# Designing a minibinder for a Luteococcus esterase

The target is a lysophospholipase L1-like esterase from Luteococcus, or possibly one domain of it.

Target sequence: MDNKFLSVTTAVALSGAITLGSVPQAQAATVGYVRKVTALGDSYPAGSMGNEGNSYVERYGRRTGQRPLNHARGGWRTTDVLYMFANSPVTLRNVRDTRTVIITIGANDIAGSYRNPSGAANSVAAYQPALDKMRGNLNKVLWHVSKARGGANGRVVVTTYNNIYTDGSHLTAKGSSYARGAENLTRAVNSIILSSCARYKMACVDVYPAFNVSSVDSLVNYDGTHPSSKGHQLYADKIYARVR

The binder, a helical protein of 94 residues, starts as: NKGEYFDEDPELIELMAKMRKAFLRYSLLKESGDADPKEIEAAKKKLKSLFKQDMKRKRKLADEAGDDFDKLYGNDDALDKAFDKHMKDTDNFI

Predicted complex (target, then binder):
């Protein structure tokens, strides 16, 4: 066993705990033991639009002494994460080994294909096939993460999104049908995320309500959508409050 | 800690407001489906100009803080390419 000197087993020294040699390694002893944070997802954890290397992942990592391993990439959908799991053993090893995993994914599964949400102003029914596909793929993503951690999911953080289309003054300028559709599809996406997170008993962080403030323009970037520097700090603060 | 001094800088706050307005104009022109291509290009050039001003101010603040701006955010060529890529991807990307 070539674990670091902090291996709780100090196995030679624990004669009364020699059961550690005959008992299955506690899940905490084989998973989550590296003081790092692994991130999976899209442009949000990647820190796109000027927050690369300083997204909520890196901010959380600095605050908690967990060095970030950021596998998130701009534009990614749930299927891109699944592809990465199939083709990157390093990624699943990092998911297994690091103390914390932060996941934000799924917005592009909907907003990437349906850029104008006005059709959802009164109902998301026309989008249900795409929402069902997102749900299935997100469940597969979370299943792989849970499997890699042996079901030790308490430090797997799954965040929701702020408005996945736009917010604040930009949303107002887009008109009421756009705004209602954007709200409805964002709510549908975030409901899927929260449901999947709860299914796997992961650490669910709902950021959406924190963006429902009069100062929301300060929390989004110049595109009205991606988090600003302050928006990234807000995500990091919500994550820290959930898992220290 | 890196970059947190950007959040309270009045010049950056003003530039962000201008960039937000410029991006909104660009976005509305693109979505109309019949906007004059010259107006779309002018809106994009305005936004890029503001972006360059934003980066120049951030570099000055990073230098004053003793931080290596190029290491943290990329050099000017990398930032120019990143902006162009973002604008190209905007139609297919949230």

The site includes the target's helical residues His170, Ala173 and Lys174, and loops carrying Met49, Gly74, Arg115, Tyr222 and Asp223. All structures and binding effects here are computed, and however believable, they remain predictions.

Each candidate is compared with the baseline, the best design so far. Mutated residues always belong to the binder, and the partners they contact belong to the target.

## Candidate 1

Problem: Phe93, in helix 4, rests against target Gly75. What happens with leucine in its place?

Solution: The ranking is essentially unchanged, so the baseline stays. Leucine keeps Gly75 and also reaches Asn108, suggesting that an aromatic ring is unnecessary here.

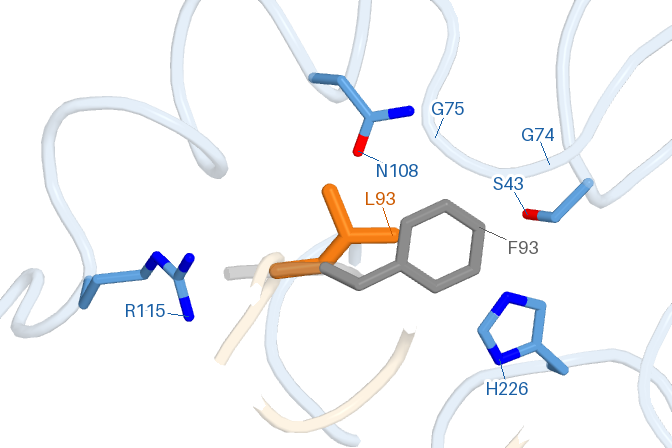
Leucine in place of Phe93 near Gly75 and Asn108, with the old side chain gray, the new one orange and target residues blue. Here and below, any dashes link polar atoms that lie close in one sampled model; some don't hold up in repeat predictions, and the text doesn't count them.

## Candidate 2

Problem: Consider lysine in place of Ala65, threonine in place of His86 and isoleucine in place of Asp89. Only His86 has a steady partner, target Met49. How does this combination fare?

Solution: It is predicted to bind more tightly and becomes the baseline. Thr86 keeps Met49, Ile89 meets Gly74, and binder Thr90 gains Asp223; Lys65 makes no lasting contact. A nonpolar side chain may suit the exposed backbone at Gly74, but no mutation is isolated.

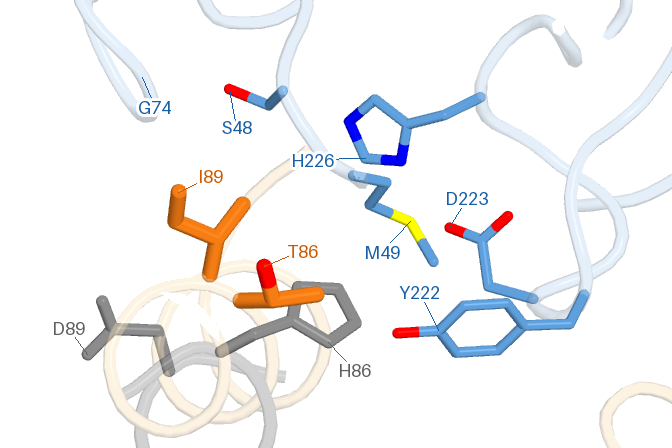
Threonine in place of His86 and isoleucine in place of Asp89, near target Met49 and Gly74.

## Candidate 3

Problem: Lys56, in helix 3, has no steady target contact. Does arginine in its place matter?

Solution: The candidate ranks higher, and Arg56 is carried forward. It has no partner either, and binder Asp7 loses its packing against Lys230, so the contacts leave the gain unexplained.

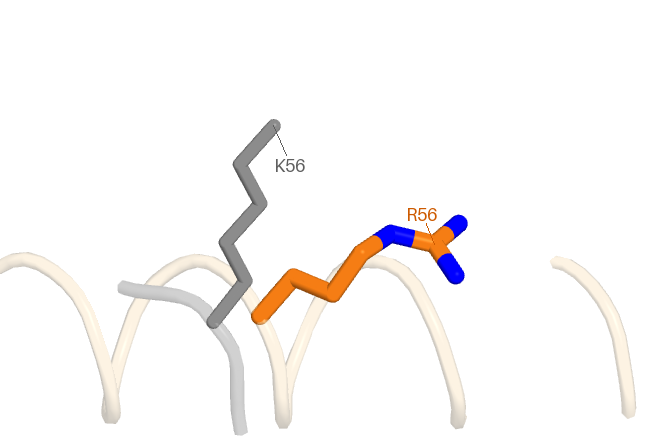
Arginine in place of Lys56, with no target residue close enough to draw.

## Candidate 4

Problem: Try phenylalanine in place of Leu47, tryptophan in place of Phe51, aspartate in place of Ile89 and phenylalanine in place of Thr90. Leu47 lies against target Tyr222, which Phe51 grazes. Ile89 touches Gly74, while Thr90 contacts Met49, Asp223 and Arg115. What follows?

Solution: Predicted affinity is far lower. The binder shifts, Asp89 and Phe90 have no steady partners, and binder Thr86 loses Met49. Disruption along helix 4 is a plausible cause, though the larger helix 3 residues may contribute.

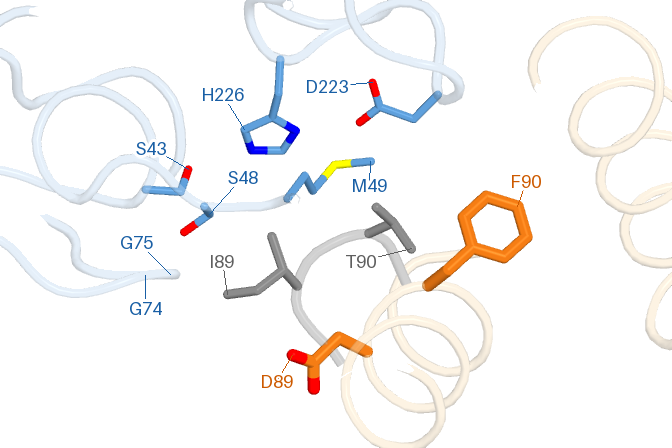
Phenylalanine in place of Thr90 and aspartate in place of Ile89, near target Met49, Gly74 and Asp223.

## Candidate 5

Problem: This candidate has methionine in place of Lys2, phenylalanine in place of Leu24, alanine in place of Leu28 and glutamine in place of Asp91. Leu24 packs against target His170 and Ala173, and Leu28 against Lys174. Lys2 brushes Asn54, and Asp91 brushes Arg115. Where does it rank?

Solution: It scores far below the baseline. Phe24 keeps its partners and Gln91 makes a backbone hydrogen bond to Arg115, but Met2 and Ala28 lose contact. Binder Ser27 also loses its hydrogen bond to Lys174, so a looser hold on that lysine may be partly responsible.

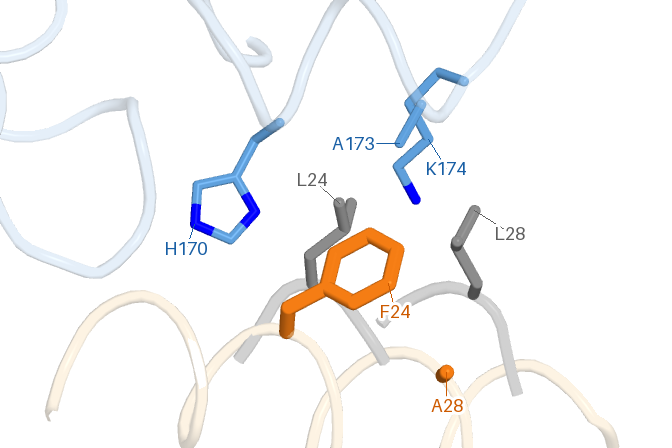
Phenylalanine in place of Leu24 and alanine in place of Leu28, beside target His170, Ala173 and Lys174.

## Candidate 6

Problem: The terminal Ile94 packs against target Tyr44, Ala107 and Ile164, and its backbone hydrogen-bonds to Ser43 and Asn108. What does tyrosine in its place do?

Solution: The modelled interaction gets weaker. Tyr94 gives up those partners and hydrogen-bonds to Arg115 and Thr225 instead. The larger, more polar side chain probably fits isoleucine's largely nonpolar niche poorly.

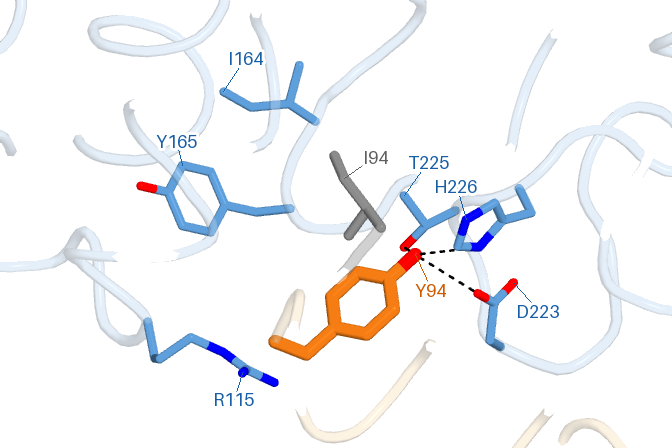
Tyrosine in place of Ile94 near target Arg115, Ile164 and Thr225, with the old binder laid onto the new pose.

## Candidate 7

Problem: Take glutamine in place of Met16 and tyrosine in place of each of Arg20, Leu24 and Phe93. Met16 touches target Tyr222, Arg20 hydrogen-bonds to His170 and the Asp217 backbone, Leu24 touches His170 and Ala173, and Phe93 touches Gly75. What is the effect?

Solution: The candidate ranks far lower, and no reliable bound arrangement emerges. Reshaping so much of helix 2's contact face may be the cause, but there are no trustworthy contacts to check.

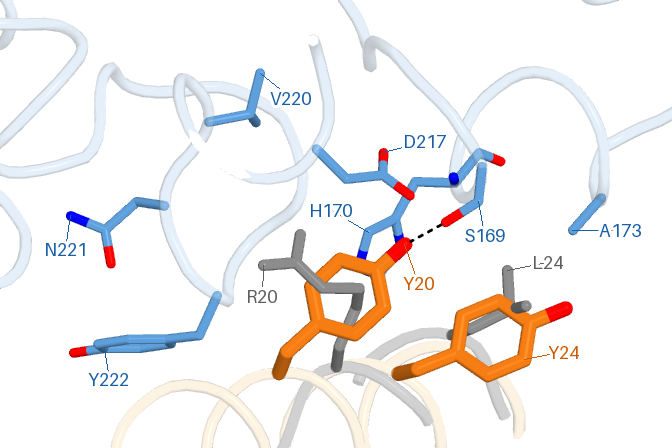
Tyrosine in place of Arg20 and of Leu24, near target His170, Ala173 and Asp217.

## Candidate 8

Problem: Leu24 sits against target His170 and Ala173. How does phenylalanine in its place fare alone?

Solution: It is predicted to bind more weakly. Phe24 retains both partners, but binder Phe23 loses His170, and binder Ser27 and Leu28 lose Lys174. The ring likely wedges helix 2 away from the target, which could explain part of candidate 5's decline.

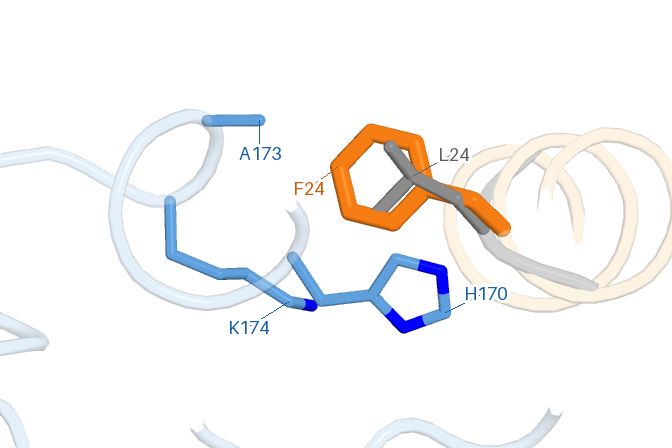
Phenylalanine in place of Leu24, beside target His170, Ala173 and Lys174.

## Candidate 9

Problem: Put phenylalanine in place of Glu31, and aspartate in place of each of Asn75, Ile89 and Ile94. Glu31 forms a salt bridge with target Lys174, binder Asn75 has no steady partner, Ile89 touches Gly74, and Ile94 sits among Tyr44, Ala107 and Ile164. What results?

Solution: Predicted affinity is lower. Asp89 makes a backbone hydrogen bond to Arg115, but the other new residues have no lasting contacts. Losing the charge pair and the nonpolar packing could both contribute.

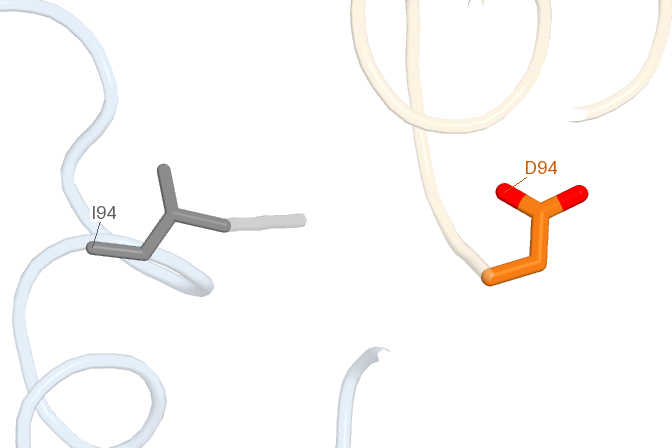
Aspartate in place of Ile94, with the old binder laid onto the new pose and no target residue close enough to draw.

## Candidate 10

Problem: Phe23, in helix 2, nestles against target His170, Tyr222 and Asp223. What about tryptophan in its place?

Solution: The modelled interaction gets much weaker. Trp23 keeps the same partners, yet binder Thr90 loses Asp223, Phe93 loses Gly75 and Ile94 loses Ala107. The extra bulk may disturb how the binder's far end seats.

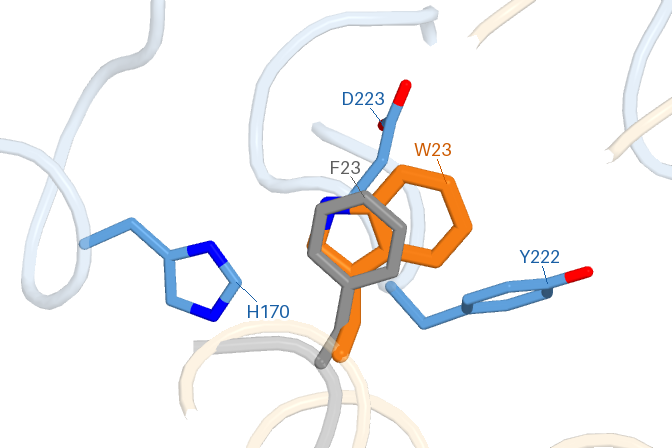
Tryptophan in place of Phe23, among target His170, Tyr222 and Asp223.

## Candidate 11

Problem: Arg20, also in helix 2, packs against and hydrogen-bonds to target His170 and Asp217. How does tryptophan in its place compare?

Solution: It scores far below the baseline, with no dependable placement on the target. Arginine's flexible, positive side chain can donate hydrogen bonds to backbone oxygens near the acidic Asp217, a role that a rigid, neutral ring probably cannot fill.

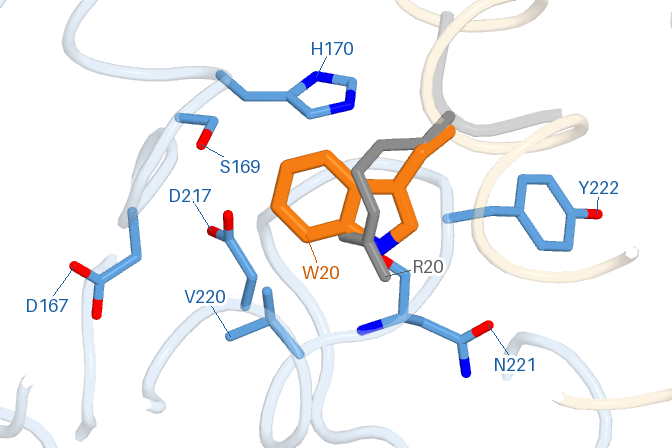
Tryptophan in place of Arg20, near target His170, Asp217 and Tyr222.

## Candidate 12

Problem: Ile89, in helix 4, touches target Gly74. What comes of phenylalanine in its place?

Solution: The candidate ranks lower. Phe89 reaches Ser43, Gly75 and His226 as well, but binder Ile94 loses Ser43 and Ala107, and binder Leu28 loses Lys174. The ring seems to win its contacts at the expense of others.

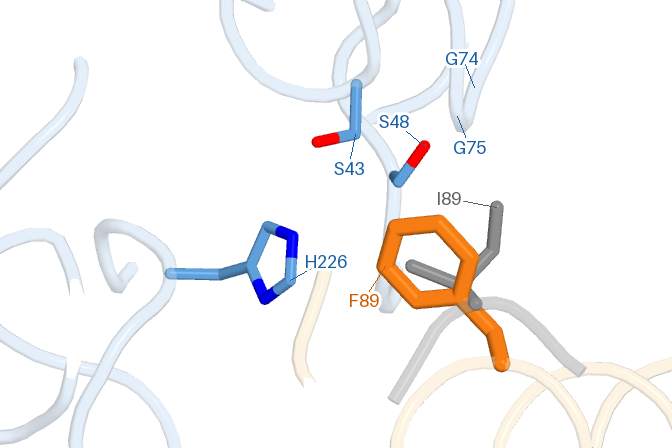
Phenylalanine in place of Ile89, near target Ser43, Gly74, Gly75 and His226.

## Candidate 13

Problem: Combine alanine in place of Asn1, tyrosine in place of Arg20, glutamine in place of Ser27 and valine in place of Ile89. Asn1 grazes target Arg62, Arg20 engages His170 and Asp217, Ser27 hydrogen-bonds to Lys174, and Ile89 touches Gly74. What is predicted?

Solution: The combination is predicted to bind much more weakly. Tyr20 still engages His170 and Asp217, and Gln27 keeps Lys174, but the bond to the Asp217 backbone goes. Ala1 loses contact and Val89 only skims the surface. Losing arginine is a likely contributor given candidate 11, though it is not isolated here.

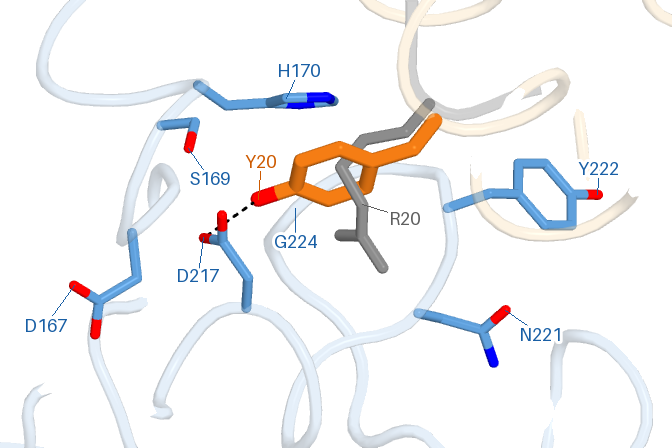
Tyrosine in place of Arg20, near target His170, Asp217 and Tyr222.

## Candidate 14

Problem: Consider lysine in place of Phe23, aspartate in place of Glu31 and isoleucine in place of Leu47. Phe23 touches target His170, Tyr222 and Asp223, Glu31 pairs with Lys174, and Leu47 touches Tyr222. How does the design respond?

Solution: It ranks far lower, and its position on the target is uncertain. Putting a charge where a ring was packed is a reasonable suspect, but the other mutations cannot be excluded.

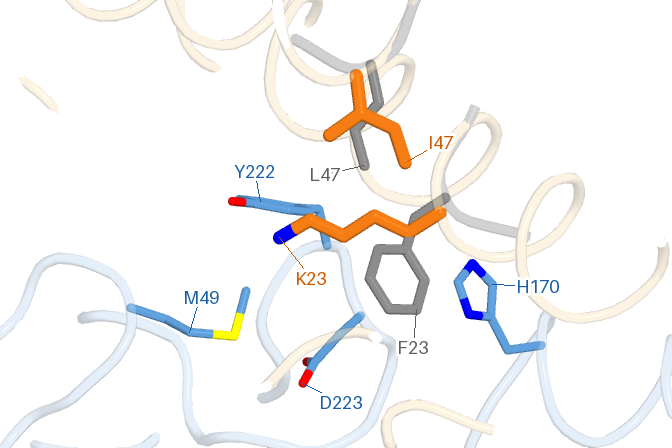
Lysine in place of Phe23 and isoleucine in place of Leu47 near target His170 and Tyr222, with the candidate laid onto the earlier pose.

## Candidate 15

Problem: Leu72, in a binder loop, has no steady partner. What does serine in its place change?

Solution: Predicted affinity is higher, making this the new baseline. Ser72 has no partner either, and binder Ile94 loses Ala107. A small polar residue may suit the loop, but the contacts do not explain the result.

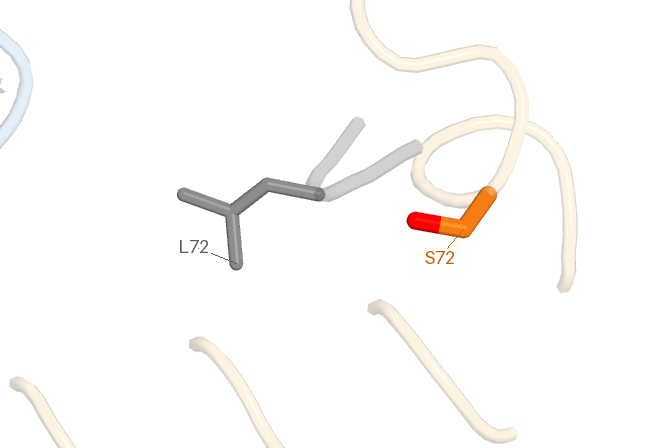
Serine in place of Leu72, with the old binder laid onto the new pose and no target residue close enough to draw.

## Candidate 16

Problem: Try asparagine in place of Lys2, serine in place of Asp91 and methionine in place of Phe93. The backbones of Lys2 and Asp91 hydrogen-bond to target Asn54 and Arg115 respectively, and Phe93 now touches Asn108. Where does this land?

Solution: It scores about level with the baseline, which is retained. Both hydrogen bonds survive, as is reasonable for bonds made by the backbone. Met93 packs against Tyr44, Ala107 and His226, again suggesting some freedom among nonpolar residues there.

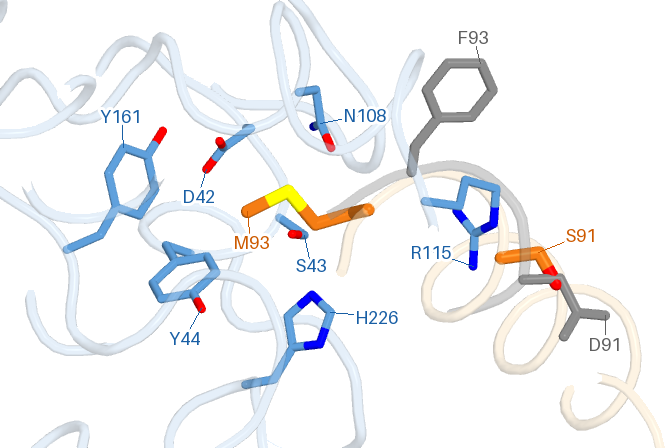
Methionine in place of Phe93 and serine in place of Asp91, near target Tyr44, Arg115 and His226.

## Candidate 17

Problem: This candidate has aspartate in place of Glu4, alanine in place of the binder's own Gly74, histidine in place of Thr86 and alanine in place of Thr90. The first two lack steady partners; both threonines touch target Met49, and Thr90 also touches Asp223. What is the outcome?

Solution: The modelled interaction gets stronger, and all these mutations are kept. Asp4 forms a salt bridge with Arg59, while Ala74 has no steady contact. The restored His86 keeps Met49 and hydrogen-bonds to Tyr222 and the Gly50 backbone; Ala90 keeps only Met49. Binder Asn1 gains a hydrogen bond to Gln233. The new polar contacts may outweigh binder Asp70's approach to the like-charged Glu52, but credit cannot be assigned individually.

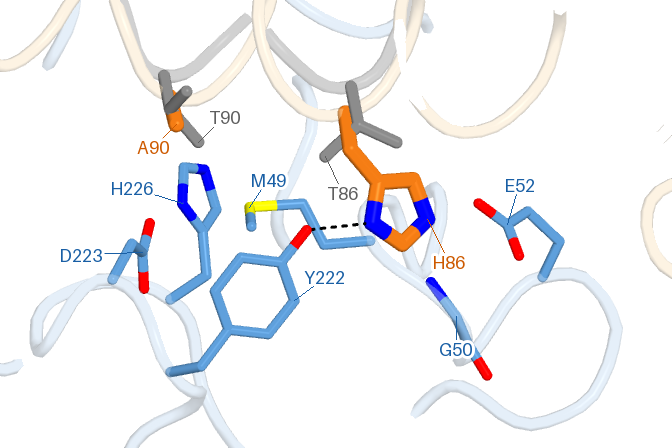
Histidine in place of Thr86 and alanine in place of Thr90, near target Met49, Gly50 and Tyr222.

## What this target wants

Candidate 17 is the best design, ranking far higher than the start with a confidently predicted interface. It carries the new residues Asp4, Arg56, Lys65, Ser72, Ala74, Ile89 and Ala90.

Final sequence: NKGDYFDEDPELIELMAKMRKAFLRYSLLKESGDADPKEIEAAKKKLKSLFKQDMRRKRKLADEKGDDFDKSYANDDALDKAFDKHMKIADNFI

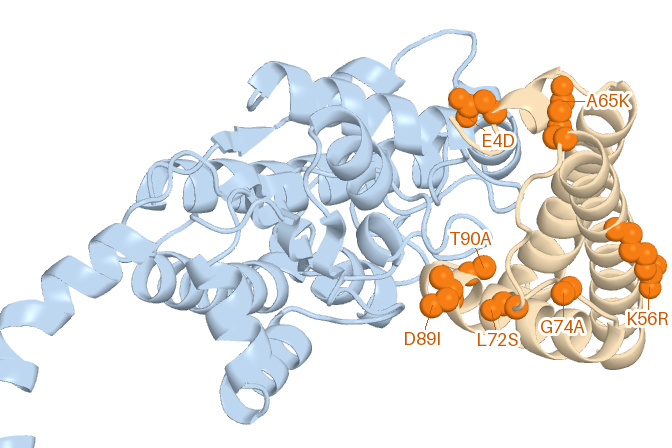
The final complex, with the target pale blue, the binder pale orange and side chains that differ from the start as orange spheres.

The predictions favor keeping helix 2's contact face: arginine at 20 for the backbone around target Asp217, phenylalanine at 23 against His170 and Tyr222, and leucine at 24 against His170 and Ala173. In the best model, binder Ser27, Leu28 and Glu31 surround target Lys174, while binder Met16, Met19 and Leu47 cover Tyr222.

In helix 4, the predictions lean toward isoleucine at 89 and a small residue at 90, with histidine at 86 offering hydrogen bonds. Position 93 appears to accept phenylalanine, leucine or methionine. Isoleucine is preferred over tyrosine at 94, although it has no steady contact in the final model. An acid at 4 can pair with target Arg59.

The main thing to avoid is a bulkier aromatic side chain at 20, 23, 24, 89 or 94. Each such mutation tested alone lowers predicted affinity, even when the new residue touches more of the target.